This site on a phage tail assembly protein posed a mixed chemical problem. Nonpolar side chains on its helices lay among charged residues and glycine-containing loops, so a binder had to cover greasy surface while accommodating polar side chains and exposed backbone.

Target sequence: MEYTLIKPVTKSNGEEIKTVEIRESFTGRDVRTVCNSKGEGDAQVKLVVCATGFSDTFVDNMDARDVNAISKMVKPFFSVGEN

Starting binder, an 89-residue minibinder: SLEKIVKKYIKKIRKILKKLYKARDDPKEMEKWKKKGRKLLKKYDEFIEKNGFEPSDNQYQIAYIFKHIVMGKPAKFLLNLFSNALGLN

Predicted starting complex, target first:
């Protein structure tokens, strides 16, 4: 799905990013990445990294409102299979 | 059977996860249930190892998330992230 950034981000090549593609499907590896975080803030950053494919550094420099919005958007896509 | 015993363990894990979710804004109550959770996790892990049982993908993921909630630092974040998937609310 697409998400429109509250604050656009400029890449090192000068390209301005106004919208981002948000993943709607996550793997067990993504679950492990988020679960192995160092704390609450790190977990949120790692979730957004998983959701966008951006680097940790890129996500670290995103507007906090955008980081929070993306975190909320992807919550429904985290499921565990039937037991 | 081993499958029935594992299902009972997973049911107990879900019960503790519900308690943790309800307590997520109360550090004292969170620590109480984390301690109970760590004791249960130890018993579960020992049972799985001793019997060579291979949990289903669902059972594995539930136990994996549970481990990081009771042992790790992002407990509140994980409880909120997985609340719907685990049926905690």
């Amino acid at each position: 799905m697409e998400y429109t950034l509250i604050k656009p981000v400029t890449k090192s090549n000068g390209e301005e990013i106004k919208t981002v593609e948000i993943r709607e499907s996550f793997t067990g590896r993504d679950v492990r990445t988020v679960c192995n975080s160092k704390g609450e803030g790190d977990a949120q950053v790692k979730l957004v990294v998983c959701a966008t494919g951006f680097s940790d550094t890129f996500v670290d420099n995103m507007d906090a409102r955008d980081v929070n919005a993306i975190s909320k958007m992807v919550k429904p896509f985290f499921s565990v299979g039937e037991n | 059977s081993l499958e029935k015993i594992v299902k009972k363990y997973i049911k107990k894990i879900r019960k503790i996860l519900k308690k943790l979710y309800k307590a997520r804004d109360d550090p004292k109550e969170m620590e109480k249930w984390k301690k109970k959770g760590r004791k249960l996790l130890k018993k579960y892990d020992e049972f799985i190892e001793k019997n060579g049982f291979e949990p289903s993908d669902n059972q594995y993921q539930i136990a994996y998330i549970f481990k990081h909630i009771v042992m790790g630092k992002p407990a509140k974040f994980l409880l909120n992230l997985f609340s719907n998937a685990l049926g905690l609310n």

All structures and outcomes here were computed from models of the interface, and none was measured.

The starting binder met the target with helix 3, helix 4 and the loop between them. Its I65, F77, L78, L81 and F82 covered the target's V31, V34, C35, L47 and F78, while the backbone at the start of helix 4 hydrogen-bonded to the target's E40. Each design was made from, and compared with, the best one so far, called the reference.

The first design combined P to W at position 74 with A to H at position 85, and predicted affinity was much lower. The binder's P74, in the loop, had rested against the target's G39 and E40, and A85, in helix 4, against the target's S79. Both replacements were bulkier and may not have fitted, but no reliable pose emerged to show which was responsible.

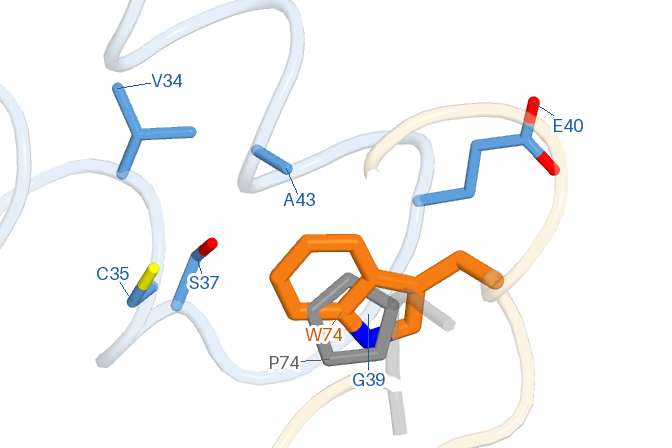
P to W at position 74 near the target's C35, G39 and E40, with the old side chain in gray, the new one in orange and target residues in blue. Throughout, dashed lines are the polar contacts of just the one model drawn; the text goes by what most predictions agree on, which may be fewer bonds.

Pairing L to T at position 81 with A to H at position 85 lowered predicted affinity. In helix 4, L81 had lain against the target's L47, K75 and F78, a largely nonpolar surface that a short, polar threonine would be expected to cover less well. The binder's placement was again uncertain, and the two mutations could not be separated.

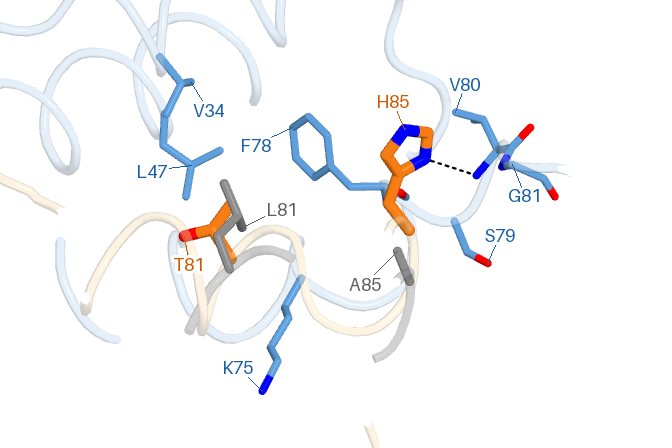
L to T at position 81 and A to H at position 85, with the target's L47, K75, F78 and S79.

With F to W at position 77, in helix 4, predicted affinity fell. Tryptophan still reached the target's V34, A43, Q44 and L47, but the backbone hydrogen bonds from binder residues 75 to 77 to the target's E40 disappeared, as did the contact of the binder's L78 with V34. The larger ring probably nudged the helix out of place.

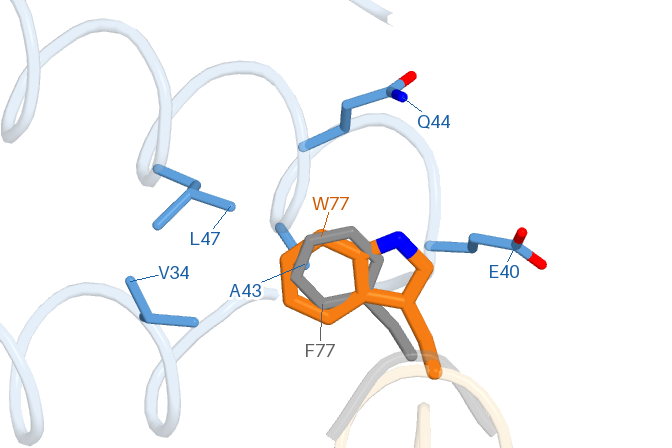
F to W at position 77 among the target's V34, E40, A43, Q44 and L47.

P to A at position 74 gave higher predicted affinity and became the reference. Alanine kept proline's contacts with the target's G39 and E40. The binder's H68 switched its hydrogen bond from the target's N36 to the backbone of C35, while A75 lost its bond to E40 and F77 its contact with V34. A smaller, less constrained residue may have let the loop settle more comfortably.

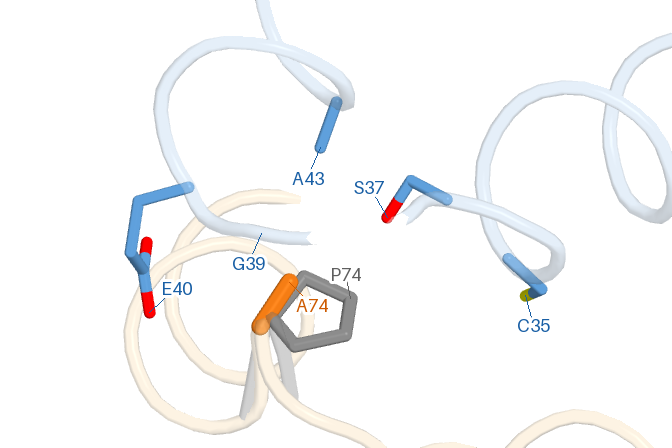
P to A at position 74 beside the target's G39, E40 and A43.

Predicted affinity dropped for I to V at position 65 together with F to H at position 77. In helix 3, residue 65 traded the target's V31 for V80. Histidine at 77 kept the target's A43 and Q44 but no longer reached L47. Either loss of nonpolar contact could have mattered, and new contacts with the target's V80 to E82 evidently did not compensate.

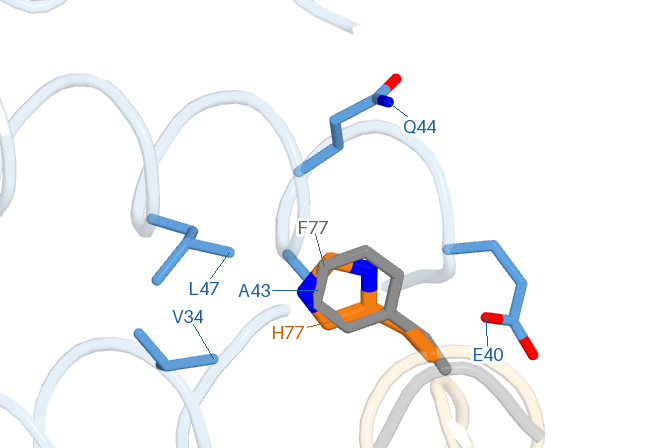
F to H at position 77 with the target's A43, Q44 and L47.

A design carrying K to P at position 73 and N to D at position 84 had higher predicted affinity, and both mutations were kept. Lysine in the binder's loop had touched the target's K38; proline touched G39 too, and the binder's A75 regained its backbone bond to E40. Residue 84, in helix 4, only grazed the target's K75 before and after. Stiffening the loop or reducing positive charge near the target's lysines might have helped, but neither mutation was tested alone.

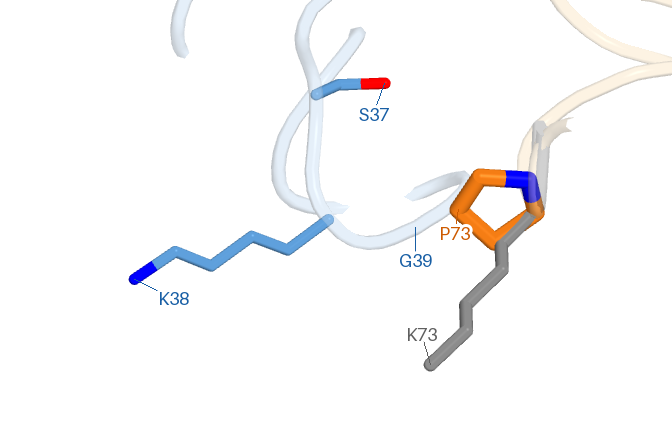
K to P at position 73 next to the target's S37, K38 and G39.

On its own, F to H at position 77 lowered predicted affinity. The contact with the target's L47 again vanished, and the binder's A75 lost its bond to E40. Histidine was apparently too small and polar for this spot, just as tryptophan had seemed too large.

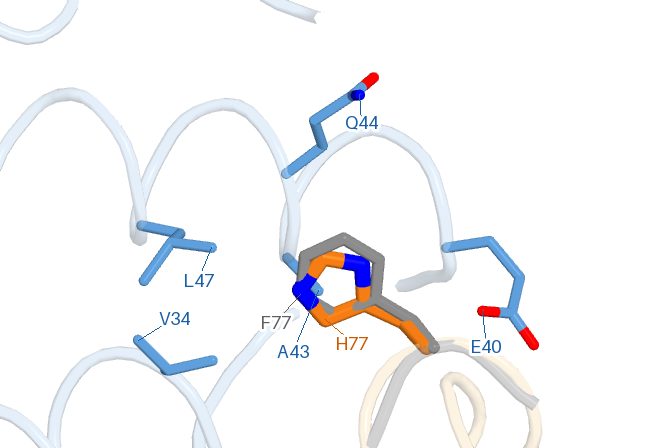
F to H at position 77 among the target's V34, E40, A43, Q44 and L47.

L to F at position 86, late in helix 4, raised predicted affinity and was carried forward. Both side chains lay against the target's V80, which the broader ring plausibly covered better. Elsewhere, the binder's F77 took over contact with the target's V34 from L78, and H68 stopped touching N36.

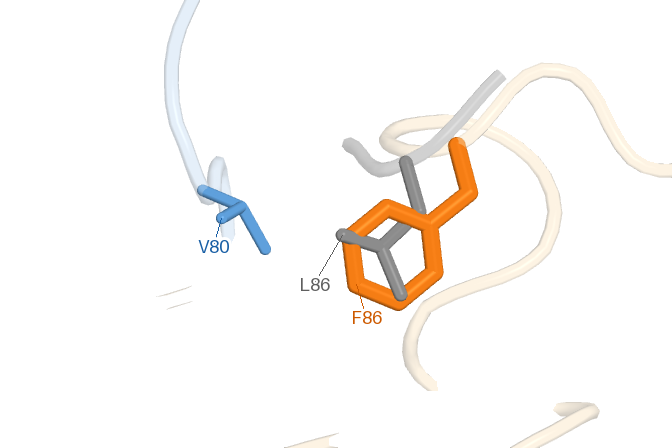
L to F at position 86 beside the target's V80.

Combining Y to F at position 64 with L to V at position 81 made predicted affinity much lower. The ring at 64, in helix 3, stayed on the target's R32 and C35, but without its hydroxyl it could not hydrogen-bond to N36. Valine at 81 still touched the target's F78 but fell short of L47. The design thus gave up a polar and a nonpolar contact together, leaving the share of each unknown.

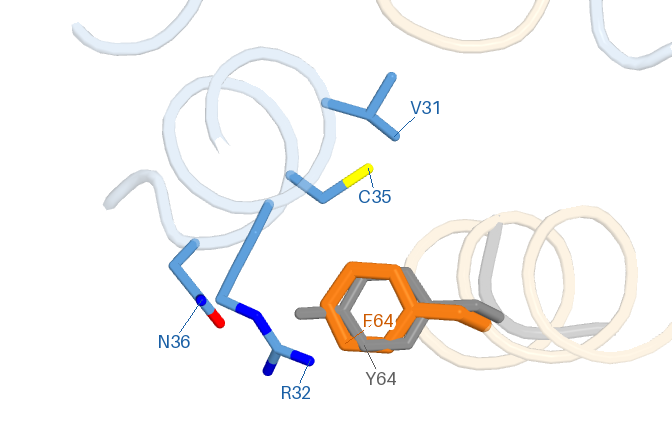
Y to F at position 64 with the target's V31, R32, C35 and N36.

Predicted affinity rose with Y to E at position 60 and N to H at position 80, and this pair entered the reference. Y60, in helix 3, had hydrogen-bonded to the target's R32, whereas glutamate made no lasting contact. Residue 80, in helix 4, kept its backbone bond to the target's K75. In helix 1, the binder's I10 gained contact with the target's N83, and R14 bonded to the backbone of G81. Those gains may have outweighed the losses, which included the bond from the binder's Y64 to N36, but neither mutation could be credited individually.

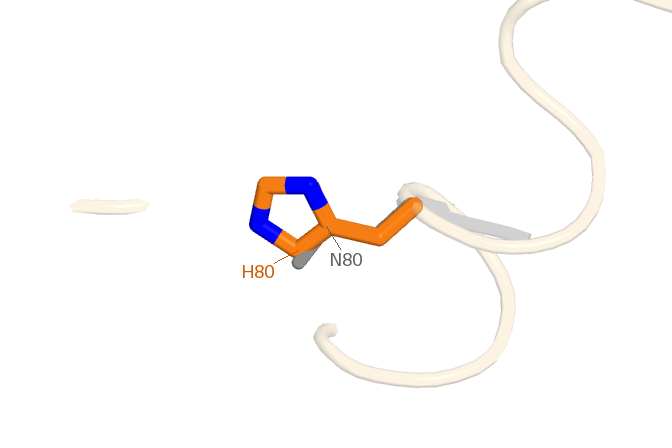
N to H at position 80, with no target residue near enough to be drawn.

For N to T at position 89, the binder's C-terminus, predicted affinity was lower. Neither residue held a steady contact with the target. The binder's I10 and R14 lost hold of the target's N83, while helix 3 gained contacts with V80 and N36. Any effect was presumably indirect, and the contacts did not reveal its cause.

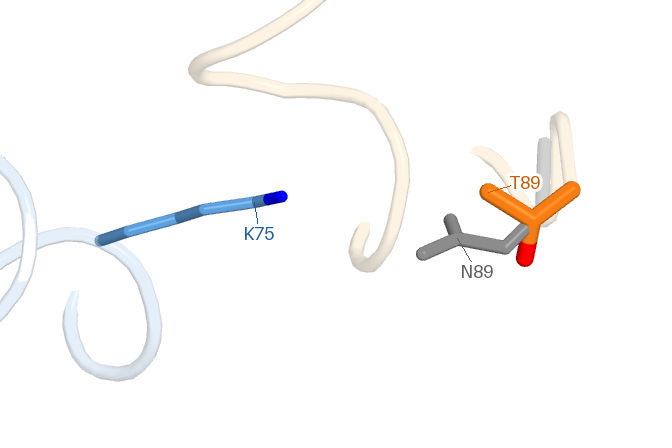
N to T at position 89, shown with the target's K75.

I to K at position 10, in helix 1, reduced predicted affinity. Lysine touched the target's N83 as isoleucine had and added a hydrogen bond to its backbone, but the binder's R14 lost its bonds to G81 and N83. The new positive charge may have displaced the nearby arginine, costing more than it contributed.

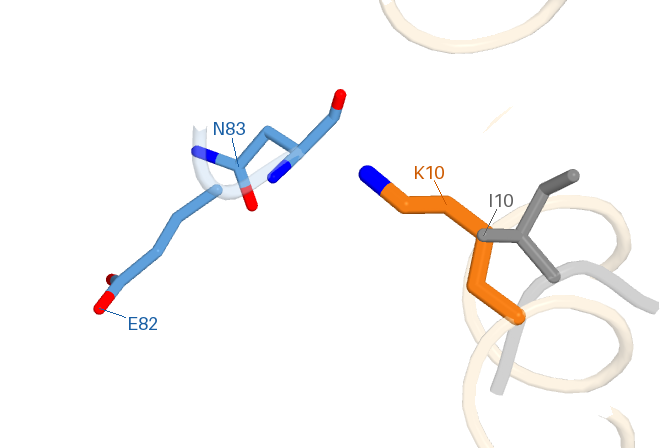
I to K at position 10 near the target's E82 and N83.

Much lower predicted affinity followed A to F at position 85 with F to W at position 86. Alanine had touched the target's S79 and V80, but phenylalanine kept only V80, and tryptophan at 86 lost steady contact altogether. Helix 1 also lost part of its hold on the target's G81 and N83. Two enlarged neighbors probably crowded this stretch, and a new salt bridge between the binder's D84 and the target's K75 did not offset the loss.

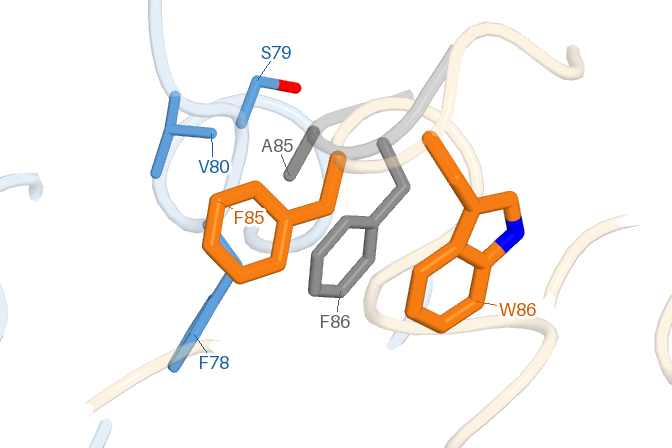
A to F at position 85 and F to W at position 86, with the target's F78, S79 and V80.

A to Y at position 74 left predicted affinity much lower. Tyrosine added contacts with the target's C35 and A43 and hydrogen-bonded to the C35 backbone. However, the binder's H68 lost its own bond to that backbone and its contact with N36, and P73 came away from the target's K38. The ring seemed to make room for itself at its neighbors' expense.

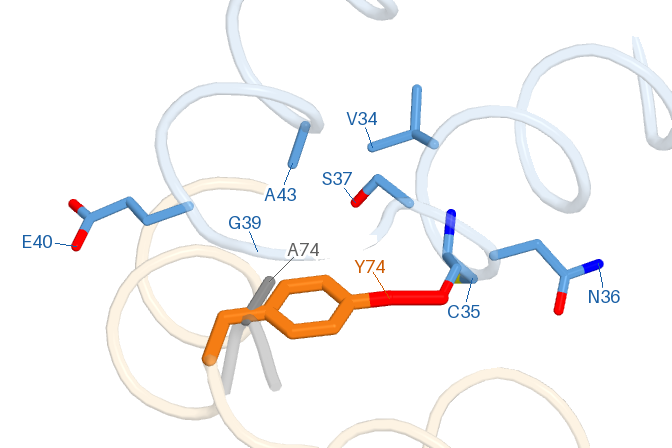
A to Y at position 74 among the target's C35, N36, G39, E40 and A43.

After K to R at position 76, at the start of helix 4, predicted affinity was essentially unchanged, and the reference stood. Both residues bonded to the target's E40 through their backbone, so exchanging one positive side chain for another probably mattered little.

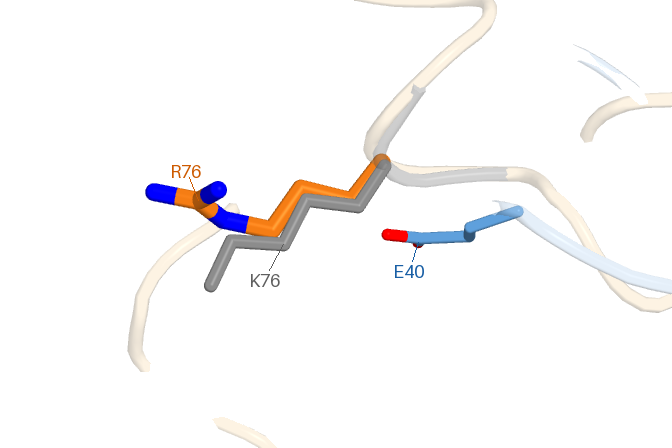
K to R at position 76 beside the target's E40.

K to L at position 11, in helix 1, also left predicted affinity about level and was not kept. Both side chains only brushed the target's N83, suggesting a peripheral position. The binder's A75 gained a backbone bond to E40 without evident benefit.

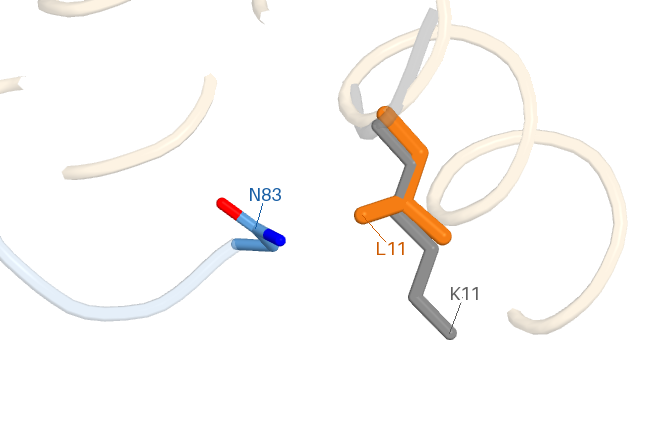
K to L at position 11 near the target's N83.

The best design overall carried E60, P73, A74, H80, D84 and F86. It had a confidently modelled interface and much higher predicted affinity than the starting binder.

Its sequence: SLEKIVKKYIKKIRKILKKLYKARDDPKEMEKWKKKGRKLLKKYDEFIEKNGFEPSDNQEQIAYIFKHIVMGPAAKFLLHLFSDAFGLN

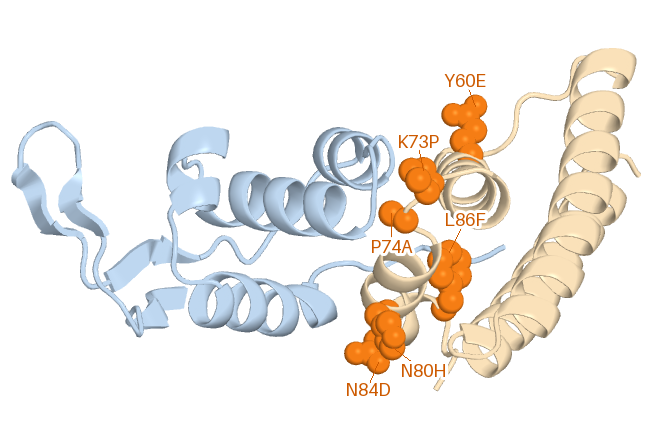
The whole final complex, with the target in pale blue, the binder in pale orange and side chains that differ from the start as orange spheres.

Taken together, the predictions favored a closely fitted nonpolar core, with binder residues I65, F77, L78, L81 and F82 covering the target's V31, V34, C35, L47 and F78. Phenylalanine suited position 77 better than tryptophan or histidine, and it improved on leucine at 86, against the target's V80. They also favored a compact loop over the target's K38 to E40, with alanine at 74 and, as part of a paired change, proline at 73. Polar anchors surrounded the core: the start of helix 4 on the target's E40, H68 on the C35 backbone, H80 and S83 on K75, and R14 on G81 and N83.

The predictions argued against a large ring at binder position 74, lysine at 10 and threonine at 89. Bulk at 85, tryptophan at 86 and shorter side chains at 65 or 81 also fared poorly, though only in paired mutations. A new hydrogen bond was not favored when it came at the cost of a neighbor's existing ones.